A phenylalanine on one of the target's strands sits amid the largely hydrophobic site considered here, and three side chains of the starting binder meet at it. The target is a DUF2505 family protein from Halieaceae, and the binder is a 64-residue minibinder that engages it with two helices.

Target sequence: MTIEYALEHPAERVYALLTDKTFLAERIEAVGEDPPTIKISKKGGKVEIELQRAARRDLPKVAAKLIGSVQNFTMKESWEPDGDGWSGSYLIEFDGVPGHVAADFDLYPTDDGCVYSITHKPRVTVPVIGKTLEKILASQVEDGCDAEIDYLVEALG

Starting binder: MDFFDESESSSEREELVEAQLYRLIRYYRRRLEENPGDERVRYILEELIKGLVLFLIVRHIFGN

Predicted structure:
Amino acid sequence: MTIEYALEHPAERVYALLTDKTFLAERIEAVGEDPPTIKISKKGGKVEIELQRAARRDLPKVAAKLIGSVQNFTMKESWEPDGDGWSGSYLIEFDGVPGHVAADFDLYPTDDGCVYSITHKPRVTVPVIGKTLEKILASQVEDGCDAEIDYLVEALG
Amino acid sequence: MDFFDESESSSEREELVEAQLYRLIRYYRRRLEENPGDERVRYILEELIKGLVLFLIVRHIFGN
């Protein structure tokens, strides 16, 4: 479940973009979402990020009747210095549905750039099929992480 | 059980899980229609529908 990305850019440049409000907003809007609300707090070398996001979907009638047509979700991230790099975690919570996606990550320098290492920990509490859903969510989140890193690499130039 | 073949694409696995979700929802809807007062069945059905929403949200945000 751990994925490592070797990037040909200094860890400091990667960190700067990943903790930059404008970059985060642009990447979120690039996947078709409305503009997010982003709060960033920096204190004592630690960075706390809170993103309020919303997705619009055509849901089956049974789901729309129960949940509504706009899904809000919150992502909270933390970063702190760790050796010559950074480590952190994030949590994505989805309003009104029984699941979340947690992750732990590290960003550390190498001779040729840096490595971003991340482990996703999805949790689904749906009866009967929860473990099956967790496996597919892990795959979906990993695919999404690949795309997010691709966007980052393009932005780094 | 629900074992994924290692050679299956991500898209194929998603389709299998989505189909399984719809089958479960249909099953519990039928049971609830047969006994509308069954609160355990109602709970399971509602949670399965929420699970479908979660699946669709994550696919939209993270997948193609």

That phenylalanine, target Phe94, touches Leu54, Ile57 and Val58 of binder helix 2, while helix 1 lies along target Val128, Ile129, Leu133 and Ile136. Every structure and binding outcome here comes from computation, with no experiment behind it. All mutations are in the binder, and each variant is compared with the parent sequence, meaning the best design up to that point.

## His60Ala

The model suggests that His60Ala leaves affinity for the target much higher than before. Near the end of helix 2, histidine rests against target Ala55; alanine instead touches target Leu59 and makes a backbone hydrogen bond to target Arg57. Binder Leu56 and Ile57 gain target Ile67, although binder Ile49 and Lys50 lose target Leu66. The smaller side chain may let this end of the helix settle closer. This variant becomes the parent sequence.

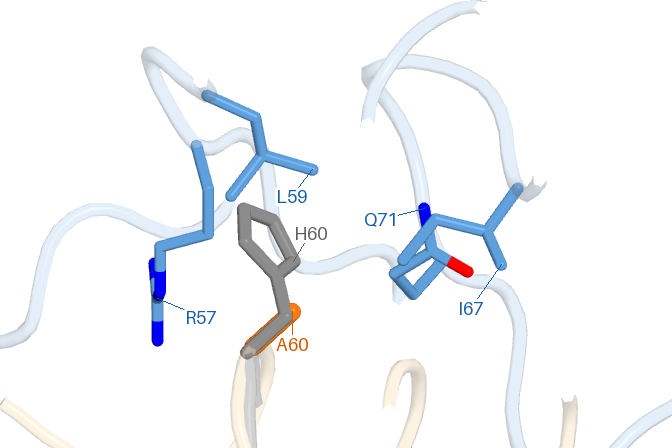
His60Ala, with the old binder laid onto the new pose, showing the old side chain in gray, the new in orange, and target Arg57, Leu59, Ile67 and Gln71 in blue. Throughout, dashed lines are the polar contacts of just the one model drawn; the text goes by what most predictions agree on, which may be fewer bonds.

## Glu47Phe and Lys50Asp

In the Glu47Phe and Lys50Asp variant, predicted recognition of the target is far poorer than in the parent. These helix 2 positions originally touch target loop residues Pro127 and Pro98, respectively. The variant cannot be placed reliably, so contacts cannot tell us whether the added ring or the reversed charge is responsible.

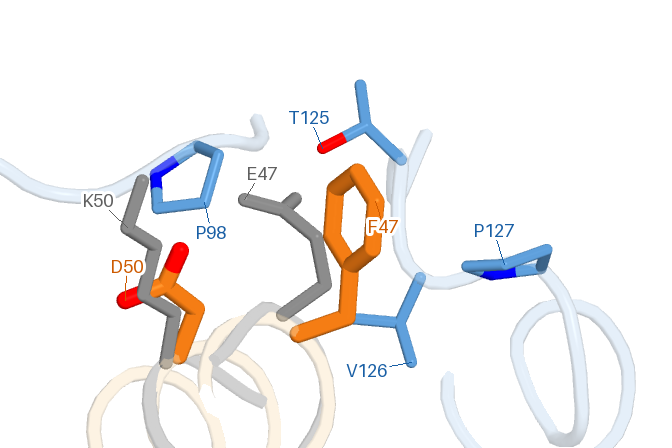
Glu47Phe and Lys50Asp with target Pro98, Thr125, Val126 and Pro127.

## Phe55Ile

For Phe55Ile, the computed verdict is a loss. Both side chains reach from helix 2 to target Leu133 and Ile136, so the contact partners do not explain it. Perhaps the broad ring covers this patch better than a branched chain does.

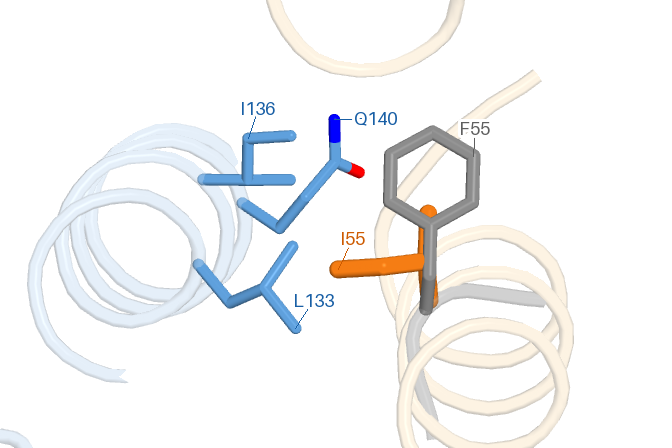
Phe55Ile with target Leu133, Ile136 and Gln140.

## Leu48Ile and Val58Gly

When Leu48Ile and Val58Gly are modeled, the complex is stabilized. In helix 2, Leu48 only grazes the target loop around Pro127, whereas isoleucine sits against target Val128. Glycine gives up valine's packing on target Phe94 and Leu137 and scarcely reaches target Gln140, while binder Phe62 gains target Gly144. Neither mutation can be credited alone, and both are carried forward.

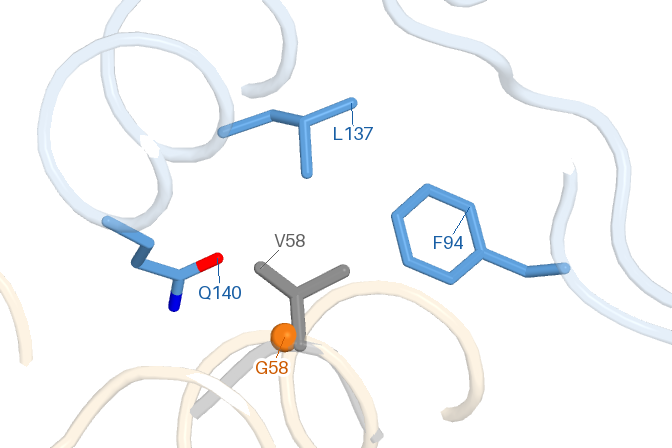
Val58Gly with target Phe94, Leu137 and Gln140.

## Ile44Val and Glu47Asp

The model suggests that Ile44Val with Glu47Asp leaves affinity much lower. Both helix 2 side chains shorten and stop packing against target Pro127: valine brushes target Val128, and aspartate meets target Val126. Helix 1 also loses contacts with target Val128, Ile129 and Leu133, so reach toward this loop may help seat both helices.

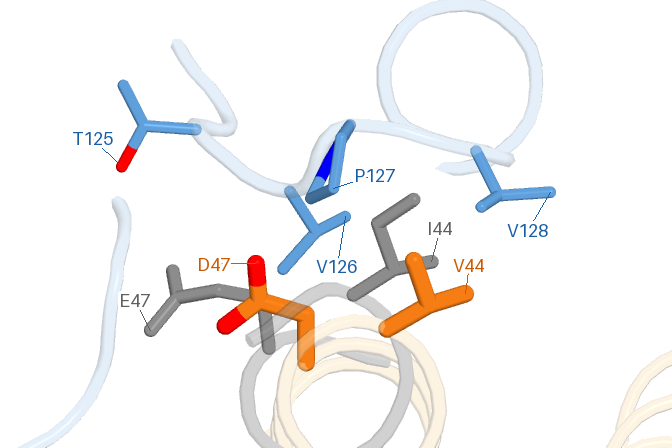
Ile44Val and Glu47Asp with target Thr125, Val126, Pro127 and Val128.

## Glu47Gln and Gly58Val

In the Glu47Gln and Gly58Val variant, predicted recognition is about equal to the parent's. Glutamine keeps glutamate's contact with target Pro127, hinting that the charge is dispensable. Valine recovers target Phe94, Leu137 and Gln140, yet the pair brings no net benefit: extra contacts need not mean a better design. The parent stays.

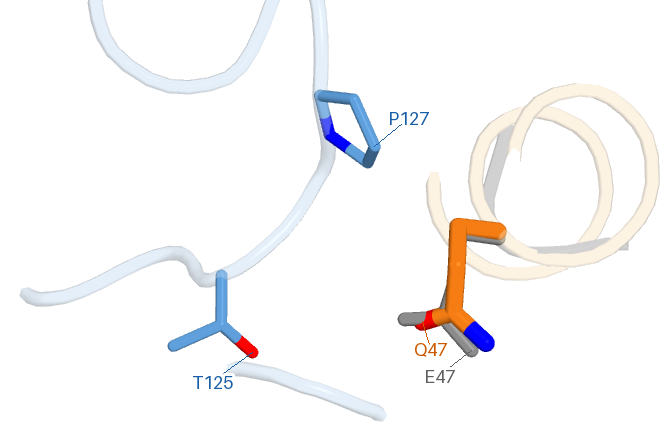
Glu47Gln with target Thr125 and Pro127.

## Ile44Val and Phe62Met

For Ile44Val with Phe62Met, the computed verdict is a large loss. Valine again slackens the contact with target Pro127. At the end of helix 2, methionine keeps target Gln140, Val141 and Gly144 but lacks phenylalanine's contact with target Phe94. Binder Ala60 also loses its hydrogen bond. Either mutation could contribute.

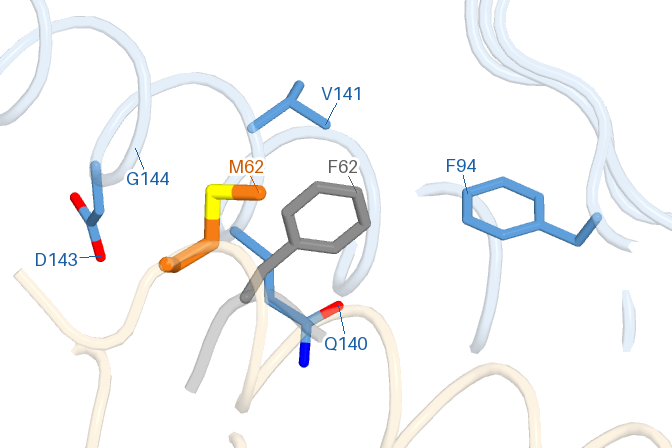
Phe62Met with target Phe94, Gln140, Val141 and Gly144.

## Val17Leu

When Val17Leu is modeled, the complex is strongly destabilized. This helix 1 residue keeps target Ile136 but trades target Thr132 for Leu133, which binder Leu21 then loses. Binder Phe62 also loses target Gly144. The longer side chain may disturb neighboring packing, and a new salt bridge from binder Asp2 to target Lys135 does not compensate.

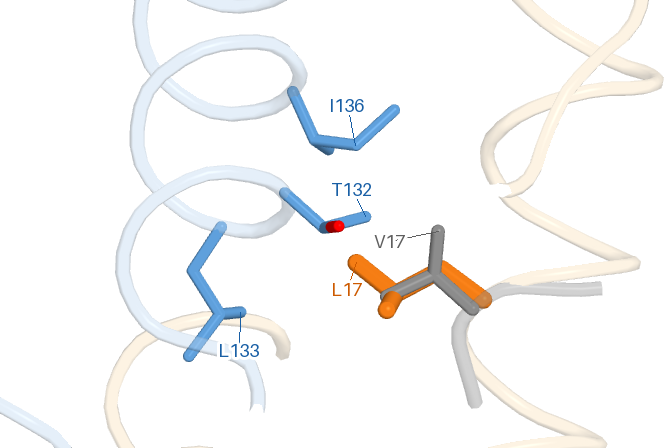
Val17Leu with target Thr132, Leu133 and Ile136.

## Leu54Phe and Phe55Lys

The model suggests that Leu54Phe with Phe55Lys leaves affinity far lower. In the parent, Leu54 nestles against target Phe94, Val97 and Val124, and binder Phe55 covers target Ile136. No dependable pose emerges for the variant. Crowding and a charge on a hydrophobic surface are both plausible causes.

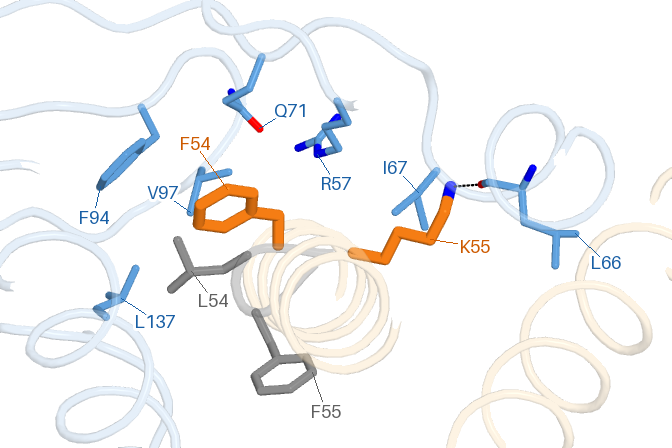
Leu54Phe and Phe55Lys with target residues including Phe94, Val97 and Leu137.

## Arg59Pro and Asn64Val

In the Arg59Pro and Asn64Val variant, predicted recognition is much poorer. The original residues only skim target Gln140 and Arg57, respectively. Proline now presses on target Gln140 and the terminal valine on target Asp143, but the binder shifts and its Ala60 hydrogen bond disappears. Proline lacks a backbone amide hydrogen and may distort the end of helix 2.

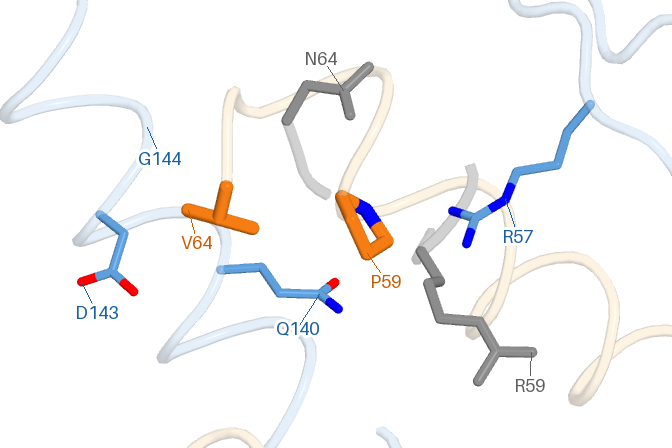
Arg59Pro and Asn64Val with target Arg57, Gln140, Asp143 and Gly144.

## Gly58Tyr and Arg59Trp

For Gly58Tyr with Arg59Trp, the computed verdict is a large loss. Both parent residues lie just within reach of target Gln140. Two adjacent aromatic side chains may be too bulky here, though the variant's placement is too uncertain to confirm this.

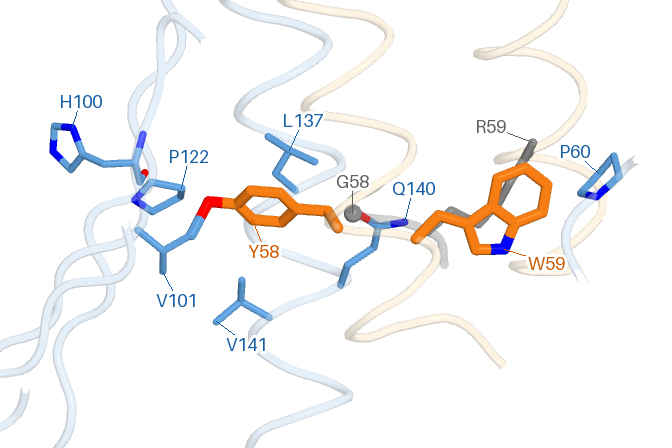
Gly58Tyr and Arg59Trp with target residues including Leu137, Gln140 and Val141.

## Leu54Phe and Phe62Trp

When Leu54Phe and Phe62Trp are modeled, the complex is strongly destabilized. Binder Phe54 keeps leucine's partners and adds target Gly99 and Leu137, while tryptophan trades target Gly144 for Leu137. Meanwhile, binder Val53 loses target Val97 and binder Ile61 loses target Ala55. The larger rings may prop their neighbors away from the surface.

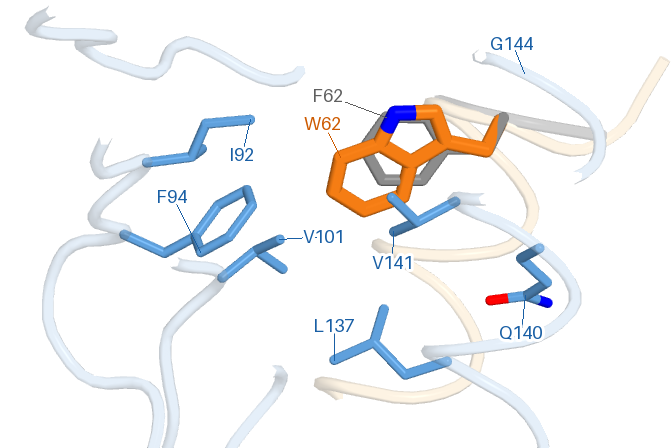
Phe62Trp with target residues including Phe94, Leu137, Val141 and Gly144.

## Lys50Tyr and Ile61Val

The model suggests that Lys50Tyr with Ile61Val leaves affinity much lower. Tyrosine retains lysine's contact with target Pro98. Binder Ile61 touches target Ala55, Gln71, Phe73 and Phe94 and makes a backbone hydrogen bond to target Arg57; valine keeps only Phe73. This points toward the shortened side chain, although the pair does not isolate it.

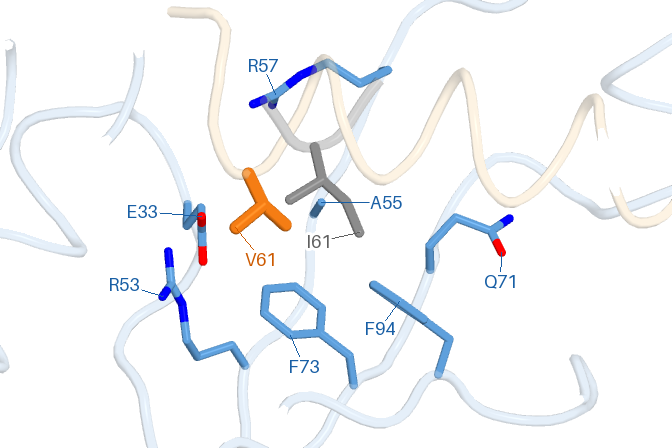
Ile61Val with target residues including Ala55, Arg57, Gln71, Phe73 and Phe94.

## Gly58Ile and Ile61Phe

In the Gly58Ile and Ile61Phe variant, predicted recognition is far poorer. Both mutations add bulk to one face of helix 2, where Ile61 already fits against the target's strands. Overfilling is a reasonable guess, but there is no trustworthy pose to inspect.

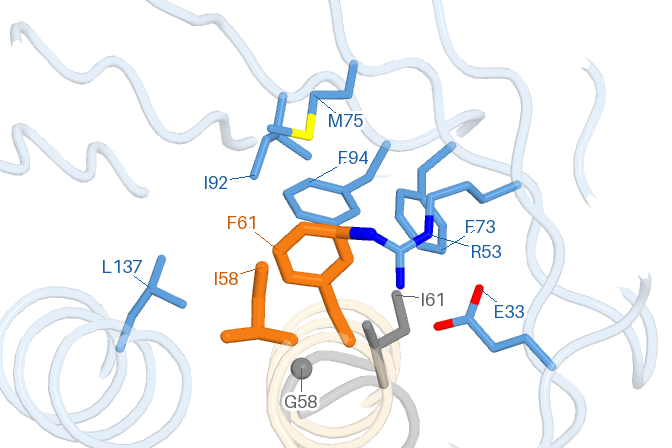
Gly58Ile and Ile61Phe with target residues including Phe73, Ile92, Phe94 and Leu137.

## Glu47Asp and Phe62Tyr

For Glu47Asp with Phe62Tyr, the computed verdict is a large loss. Aspartate shortens the side chain that reaches target Pro127, and tyrosine adds a hydroxyl to the ring beside target Phe94 and Val141. Burying an unpaired hydroxyl is generally costly, but the new contacts cannot be assigned reliably.

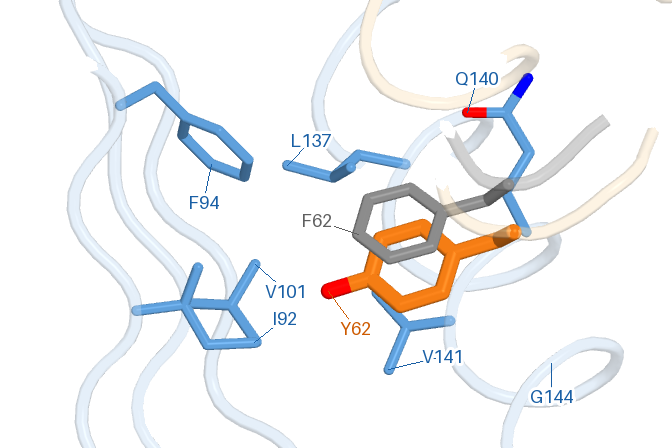
Phe62Tyr with target residues including Ile92, Phe94, Val141 and Gly144.

## Glu47Met and Val53Ala

When Glu47Met and Val53Ala are modeled, the complex is stabilized. Methionine keeps target Pro127 and adds target Pro98, plausibly because its flexible, nonpolar chain suits both rings. Position 53 moves from target Val97 to Leu66, while binder Leu52 and Leu56 gain target Leu66 and Ala63, respectively. The credit belongs to the pair, and both enter the parent sequence.

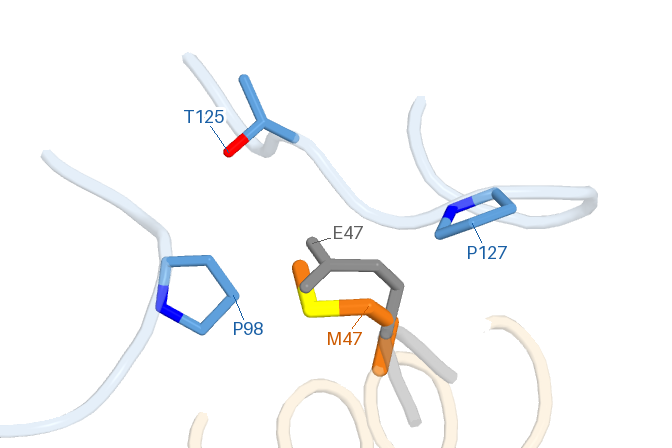
Glu47Met with target Pro98, Thr125 and Pro127.

## Ser10His and Leu54Val

The model suggests that Ser10His with Leu54Val leaves affinity about where it was. In helix 1, serine hardly reaches target Ser139 and Asp143; histidine touches the former and hydrogen-bonds to the latter. Valine keeps target Val97 and Val124 and adds Pro98, but loses Phe94 and Leu137. The effects may cancel, or both may be small. Neither mutation is kept.

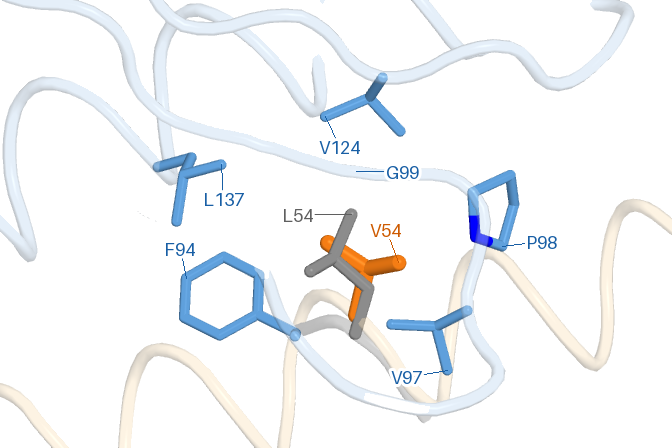
Leu54Val with target Phe94, Val97, Pro98, Val124 and Leu137.

## Ile48Gln and Gly58Val

In the Ile48Gln and Gly58Val variant, predicted recognition is poorer. Binder Ile48 only lightly touches the target loop in this parent, while glutamine hydrogen-bonds to the backbone of target Pro127. Valine regains target Phe94, Leu137 and Gln140, but helix 1 loses contacts with target Thr132, Leu133 and Ile136. Because Gly58Val also appears in a neutral pair, glutamine is the likelier cause, though the parents differ.

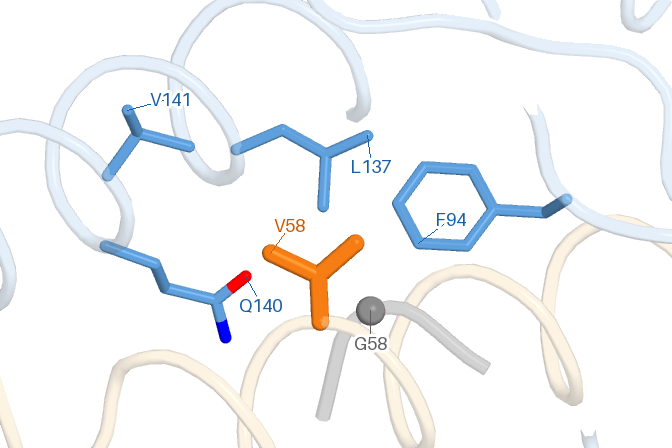
Gly58Val with target Phe94, Leu137, Gln140 and Val141.

## Leu24Met and Tyr28Val

For Leu24Met with Tyr28Val, the computed verdict is a large loss. Both original helix 1 residues lie against target Val128, and the leucine also meets target Ile129. The variant has no well-defined pose, so poorer coverage of this loop remains an inference.

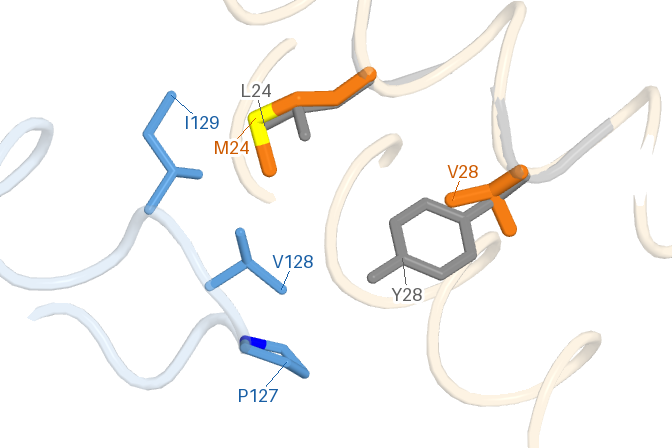
Leu24Met and Tyr28Val, with the variant laid onto the earlier design's pose, beside target Pro127, Val128 and Ile129.

## What the target wants

The best design carries Glu47Met, Leu48Ile, Val53Ala, Val58Gly and His60Ala. It is predicted to bind far better than the starting binder, and its interface is modeled with confidence.

Final binder: MDFFDESESSSEREELVEAQLYRLIRYYRRRLEENPGDERVRYILEMIIKGLALFLIGRAIFGN

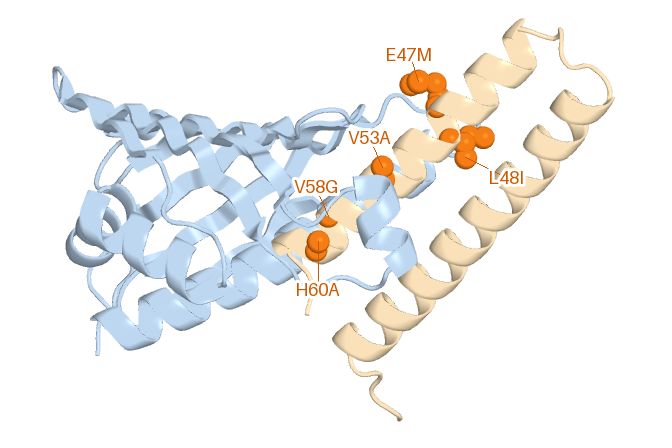
The whole final complex, with the target in pale blue, the binder in pale orange, and side chains that differ from the start as orange spheres.

The predictions favor a closely fitted hydrophobic face on helix 2. Binder Leu54, Ile61 and Phe62 surround target Phe94, with binder Ile57 alongside and Phe55 against target Ile136. Every variant that changes position 61 or 62, or puts phenylalanine at 54, fares much worse, although each carries a second mutation. At 55, phenylalanine is preferred to isoleucine.

Around this core, the predictions favor small residues. The evidence is clearest for alanine at 60; alanine at 53 and glycine at 58 succeed within pairs, and valine at 58 can be tolerated. Toward the target's loops, the favored binder residues are nonpolar and have enough reach: Ile44, Met47 and Ile48. On helix 1, Val17, Leu21, Leu24 and Tyr28 cover the target from Val128 to Ile136.

The predictions argue against leucine at 17 and, from paired mutations, against shortening 44 or 47, placing glutamine at 48 or lysine at 55, adding aromatic bulk at 58 and 59, or putting proline near the end of helix 2.